User: The target is a DUF6978 family protein from Schleiferilactobacillus harbinensis: MNGAQYILHSYQGRRASKYSIHLRFSETHLYLIRLCINGSRHHNLDGTVVGVNDLHVYKHHEDTGDIESYAYSLDATPFSDIQGLSEALDKFMEYTINH
The starting design is an 87-residue minibinder: SIREAFRAYRSIQRAILSIVKSNPDYQLLSMSYDSRRGISTLVFRYRGGEPVIIKVNLRDASLDIEQVREIRRKLYRAYKEYRRRNQ
Where do they meet?

Reply: The binder's first strand pairs with a target strand, binder residues 29, 31, 33 and 35 making backbone hydrogen bonds to target Q12, S10, L8 and Y6. The binder's first helix covers a hydrophobic patch that includes target L8, L23, L89, M93 and I97. Every structure and outcome here is computed, not measured.

User: With that design as the baseline, what does F6L+Y9R+L28F do?

Reply: It is predicted to weaken binding greatly. The binder's aromatic F6 and Y9 cover much of the patch, whereas L6 and R9 only graze it. Binder F28 reaches target L89, but in a different pose. Losing both rings probably costs too much hydrophobic packing.

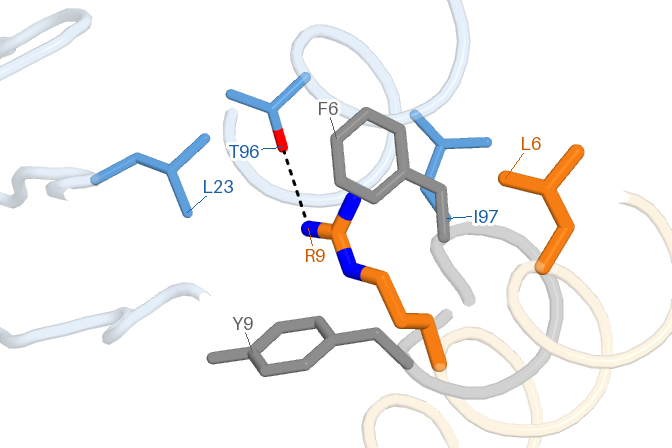
Y9R and F6L near target L23, T96 and I97, with the old binder overlaid on the new pose, old side chains gray, new ones orange and target residues blue. Only one of the repeated predictions is pictured each time, with dashes for its possible hydrogen bonds; the text counts only contacts that most of the models share.

User: What about L29Y+D34I?

Reply: Predicted binding is sharply reduced. Binder Y29 keeps its backbone bond and adds contact with target Y11. However, binder D34 packs against target I7 and hydrogen-bonds to S26, while isoleucine only rests on target Q5. The missing polar bond may matter.

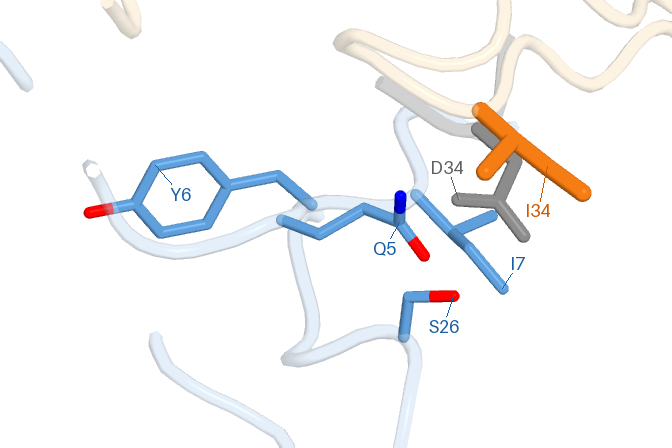
D34I with target Q5, Y6, I7 and S26.

User: And D34E+S35I?

Reply: This pair comes out far behind in the prediction. Binder E34 keeps the charge and the contact with target I7, but loses the bond to target S26, perhaps because it is too long. Binder I35 stays paired with target Y6 but lacks serine's hydroxyl and its bonds to target Q5 and Y6.

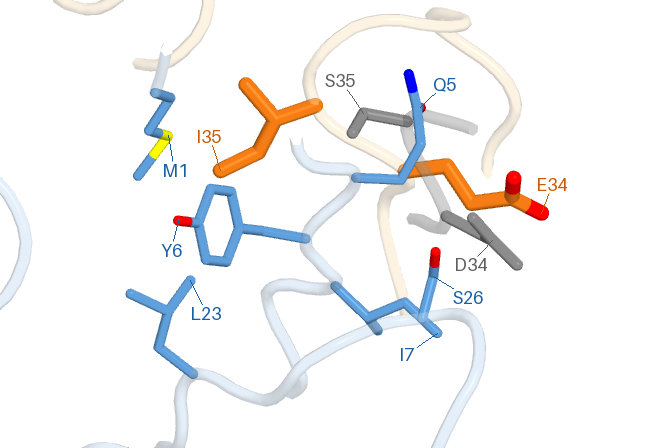
D34E and S35I with target M1, Q5, Y6, I7, L23 and S26.

User: How does S30R+S35P fare?

Reply: The calculation strongly disfavors it and finds no reliable pose. Proline has no backbone NH, so it could disrupt binder position 35's pairing with target Y6. Arginine also adds bulk and charge where binder S30 skims target H9, S10 and Y11.

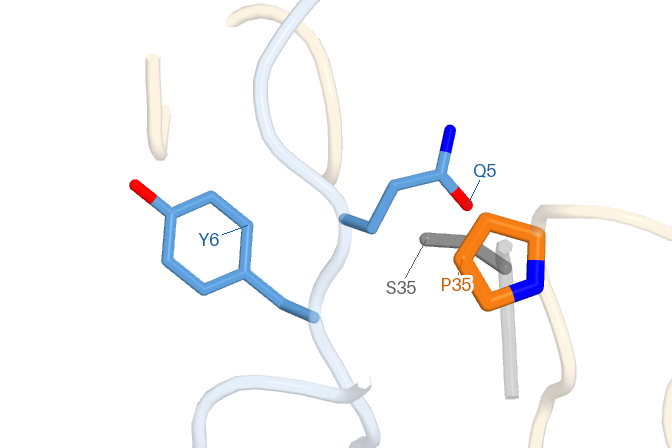
S35P with target Q5 and Y6.

User: What happens with I2L+L29I+R36K?

Reply: Predicted binding is essentially unchanged. Binder L2 keeps target Y6 and L23 and adds I97, while binder I29 gains target Y11. In the binder's loop, K36 gives up target S26 but forms a salt bridge with E27. Each replacement preserves its chemical character, which may explain the tolerance.

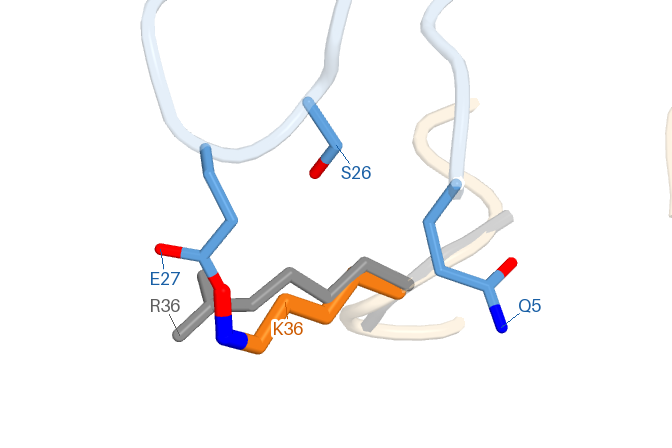
R36K with target Q5, S26 and E27.

User: And L28E+L29M?

Reply: It comes out about level in the prediction. The pose shifts: binder position 28, previously just brushing target Q12, now hydrogen-bonds to target H9 and packs against Y11. Binder M29 pairs with target S10 instead of Q12. Binder F6 loses target L8, so gains and losses may cancel.

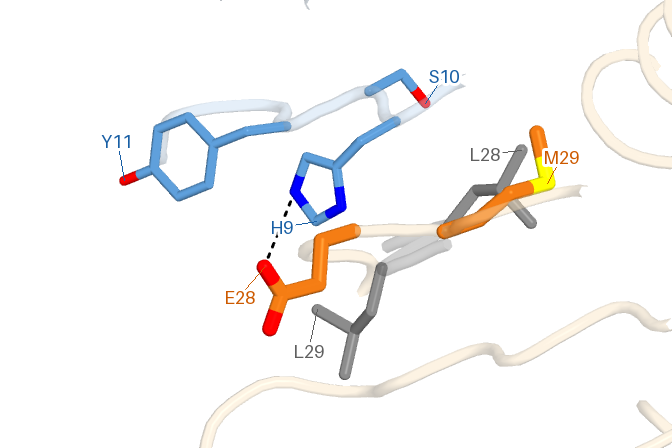
L29M and L28E with target H9, S10 and Y11, the old binder overlaid on the new pose.

User: What does L28T+L29V+S35T give?

Reply: The calculation has no real preference, so the starting design remains the baseline. Binder T35 retains a hydroxyl and all of serine's hydrogen bonds, V29 stays paired with target Q12, and binder T28 contacts target Y11 and G13. The helix sheds some packing, apparently at little net cost.

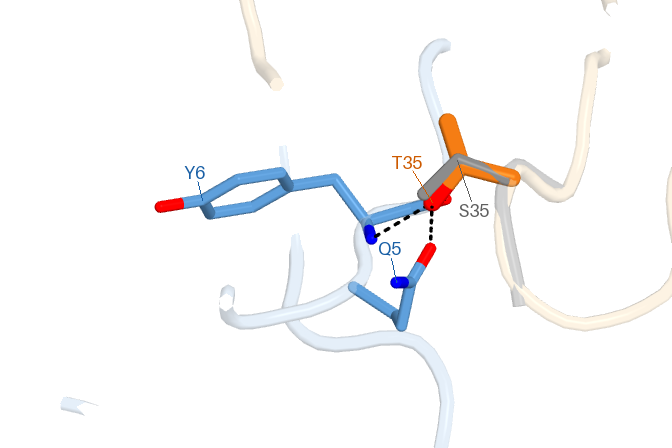
S35T with target Q5 and Y6.

User: What about I2H+Q27W+S30R?

Reply: This is a much poorer predicted binder, with no dependable pose. Histidine puts a polar ring where binder I2 packs against target Y6 and L23, and tryptophan adds bulk near target R14. S30R appears in both rounds lacking a pose so far, making it suspect, though it is never tested alone.

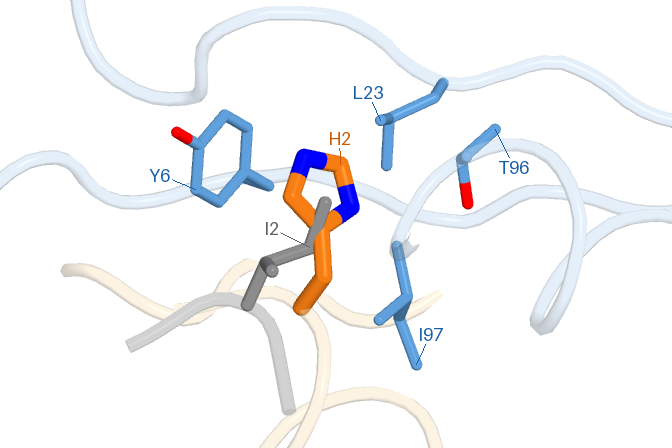
I2H with target Y6, L23, T96 and I97, the variant overlaid on the baseline pose.

User: How about R10W+S35W?

Reply: Predicted binding is reduced. Binder R10's salt bridge to target D90 disappears. In a shifted pose, W10 takes over target L8, M93 and I97, which binder F6 loses, while binder W35 packs against target Y6. The new ring at position 10 seems to displace existing packing more than add to it.

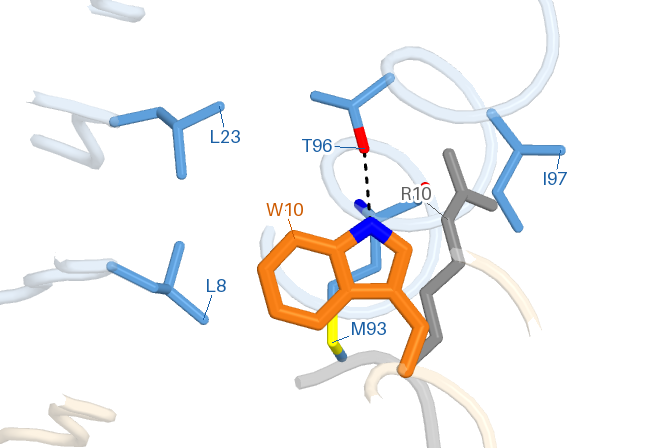
R10W with target L8, L23, M93, T96 and I97, the old binder overlaid on the new pose.

User: And R10N+Q27W+Y33L?

Reply: The prediction puts it far behind. Binder N10 still touches target M93, but offers D90 a neutral hydrogen bond in place of a salt bridge. Binder W27 rests on target R14, and L33 stays paired with target L8. The lost charge may contribute, but these modest contact changes don't fully explain the drop.

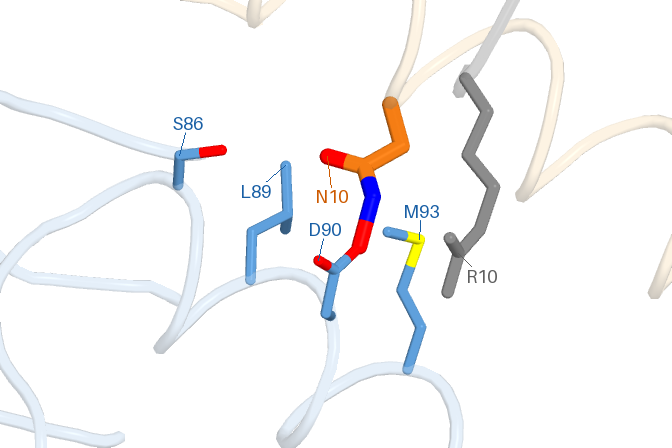
R10N with target S86, L89, D90 and M93.

User: What does A5V+S35Q do?

Reply: It is predicted to strengthen binding and becomes the baseline. Binder A5 has no lasting target contact, whereas the larger valine reaches target Y6. Binder Q35 trades a hydrogen bond to target Q5 for packing, keeping its bonds to Y6. Binder F6 exchanges target T96 and I97 for F92. Closer packing around target Y6 may help, though neither replacement can be credited alone.

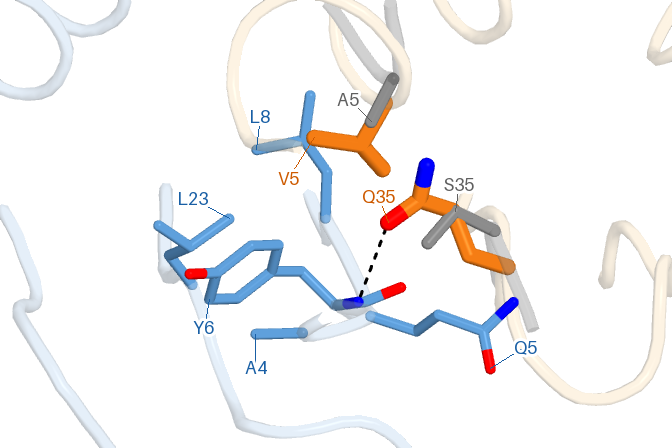
S35Q and A5V with target A4, Q5, Y6, L8 and L23.

User: On that baseline, what about Y9F+M31E?

Reply: Predicted binding falls steeply, and no trustworthy pose emerges. Phenylalanine removes the hydroxyl with which binder Y9 bonds to target S10. Glutamate adds charge to the binder strand where it pairs with that same residue. This round cannot separate the two effects.

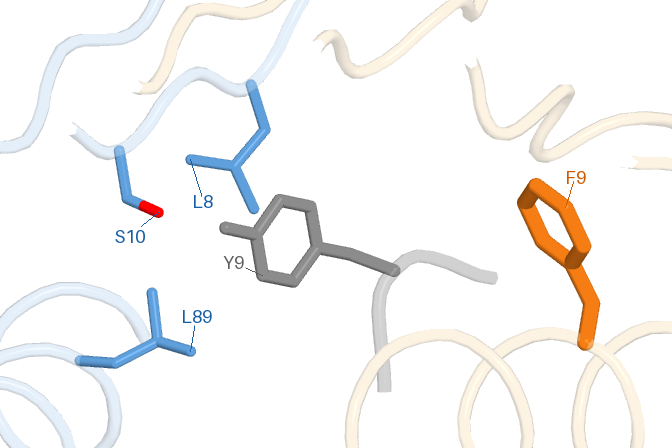
Y9F with target L8, S10 and L89, the variant overlaid on the baseline pose.

User: And V5T+F6L+R36D?

Reply: It is heavily disfavored by the calculation. Binder T5 still meets target Y6, but binder L6 loses target L8 and F92, touching only M93 and I97. Binder D36 loses contact with target E27, whose charge it now shares. Poorer filling and repulsion are both plausible causes.

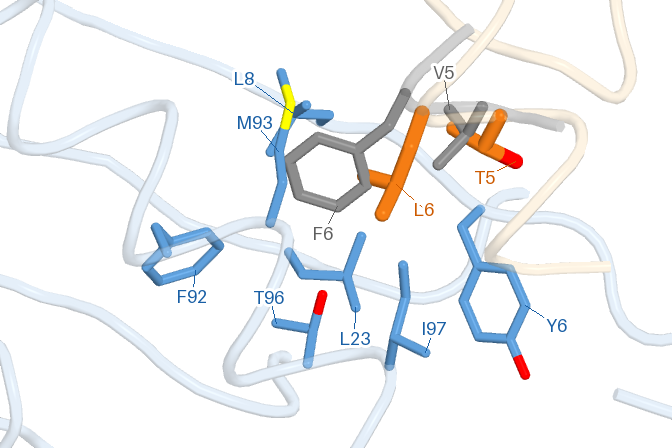
F6L and V5T with target Y6, L8, L23, F92, M93, T96 and I97.

User: How does I2V+F6S+R36K compare?

Reply: It is a far poorer predicted binder. The small, polar binder S6 keeps only target M93, and binder V2 leaves target L23 for T96 and I97. Binder K36 again forms a salt bridge with target E27. Since R36K is tolerated in an earlier round, the helix replacements are the likelier cause.

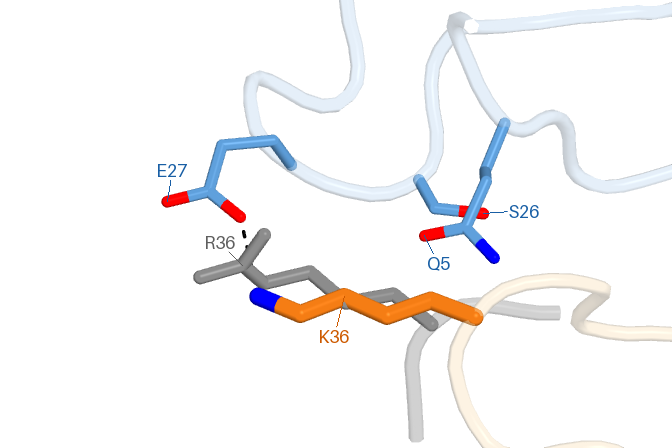
R36K with target Q5, S26 and E27.

User: What about M31E+D60E?

Reply: It is predicted to weaken binding severely, leaving no credible pose. Binder D60 lies in a loop with no regular target contact, while binder M31 pairs with target S10 through its backbone. Neither position shows a side-chain contact to lose, so the contacts leave this unexplained.

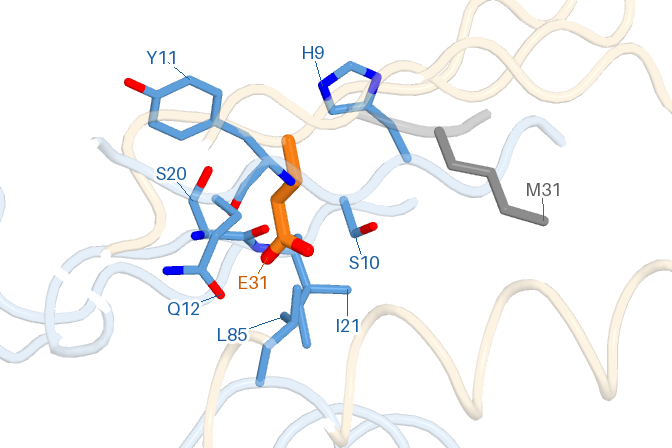
M31E with target H9, S10, Y11, Q12, S20, I21 and L85, the variant overlaid on the baseline pose.

User: And Q13R+L29V+M31E?

Reply: Predicted binding is improved, making this the new baseline. Binder Q13 hardly reaches target L89, but the longer arginine packs against it and hydrogen-bonds to target S86. Binder V29 adds target Y11, E31 keeps its pairing with target S10, and binder F6 regains target T96 and I97 while losing F92. M31E is therefore not always harmful in the predictions. R13 might offset its charge, but no variant isolates that.

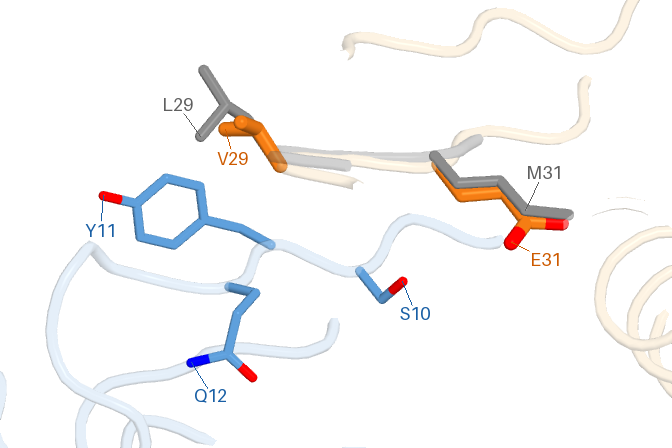
L29V and M31E with target S10, Y11 and Q12.

User: Which design is best overall?

Reply: That last one, which has a confidently modelled interface and is a better predicted binder than the start. It carries A5V+Q13R+L29V+M31E+S35Q: SIREVFRAYRSIRRAILSIVKSNPDYQLVSESYDQRRGISTLVFRYRGGEPVIIKVNLRDASLDIEQVREIRRKLYRAYKEYRRRNQ

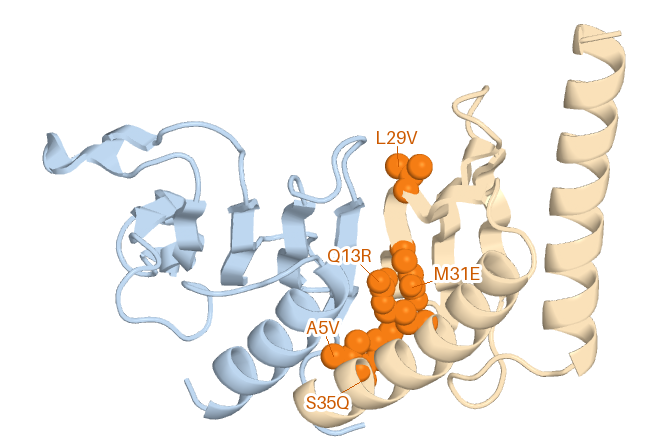
The final complex, with the target pale blue, the binder pale orange and side chains that differ from the start as orange spheres.

User: What does this target want from a binder?

Reply: The predictions favor a paired strand beside a well-packed helix, although every round combines replacements, so individual preferences are inferred.

On the binder helix, they favor aliphatic residues at 2 and 5 against target Y6, phenylalanine at 6 in the hydrophobic patch, and tyrosine at 9 for both packing and bonding to target S10. Arginines suit the patch's edge, at 10 for target D90 and at 13 for target S86 and L89.

Along the binder strand and loop, they favor intact backbone bonds at 29, 31, 33 and 35. Position 29 accepts several hydrophobic residues, 34 suits aspartate for target S26, 35 suits serine, threonine or glutamine, and 36 suits a positive charge near target E27.

The calculations disfavor designs that shrink binder F6, replace Y9, R10 or D34, put arginine at 30, place proline or a bulky hydrophobe at 35, or make 36 acidic. Glutamate at 31 is favored only in the company of R13 and V29.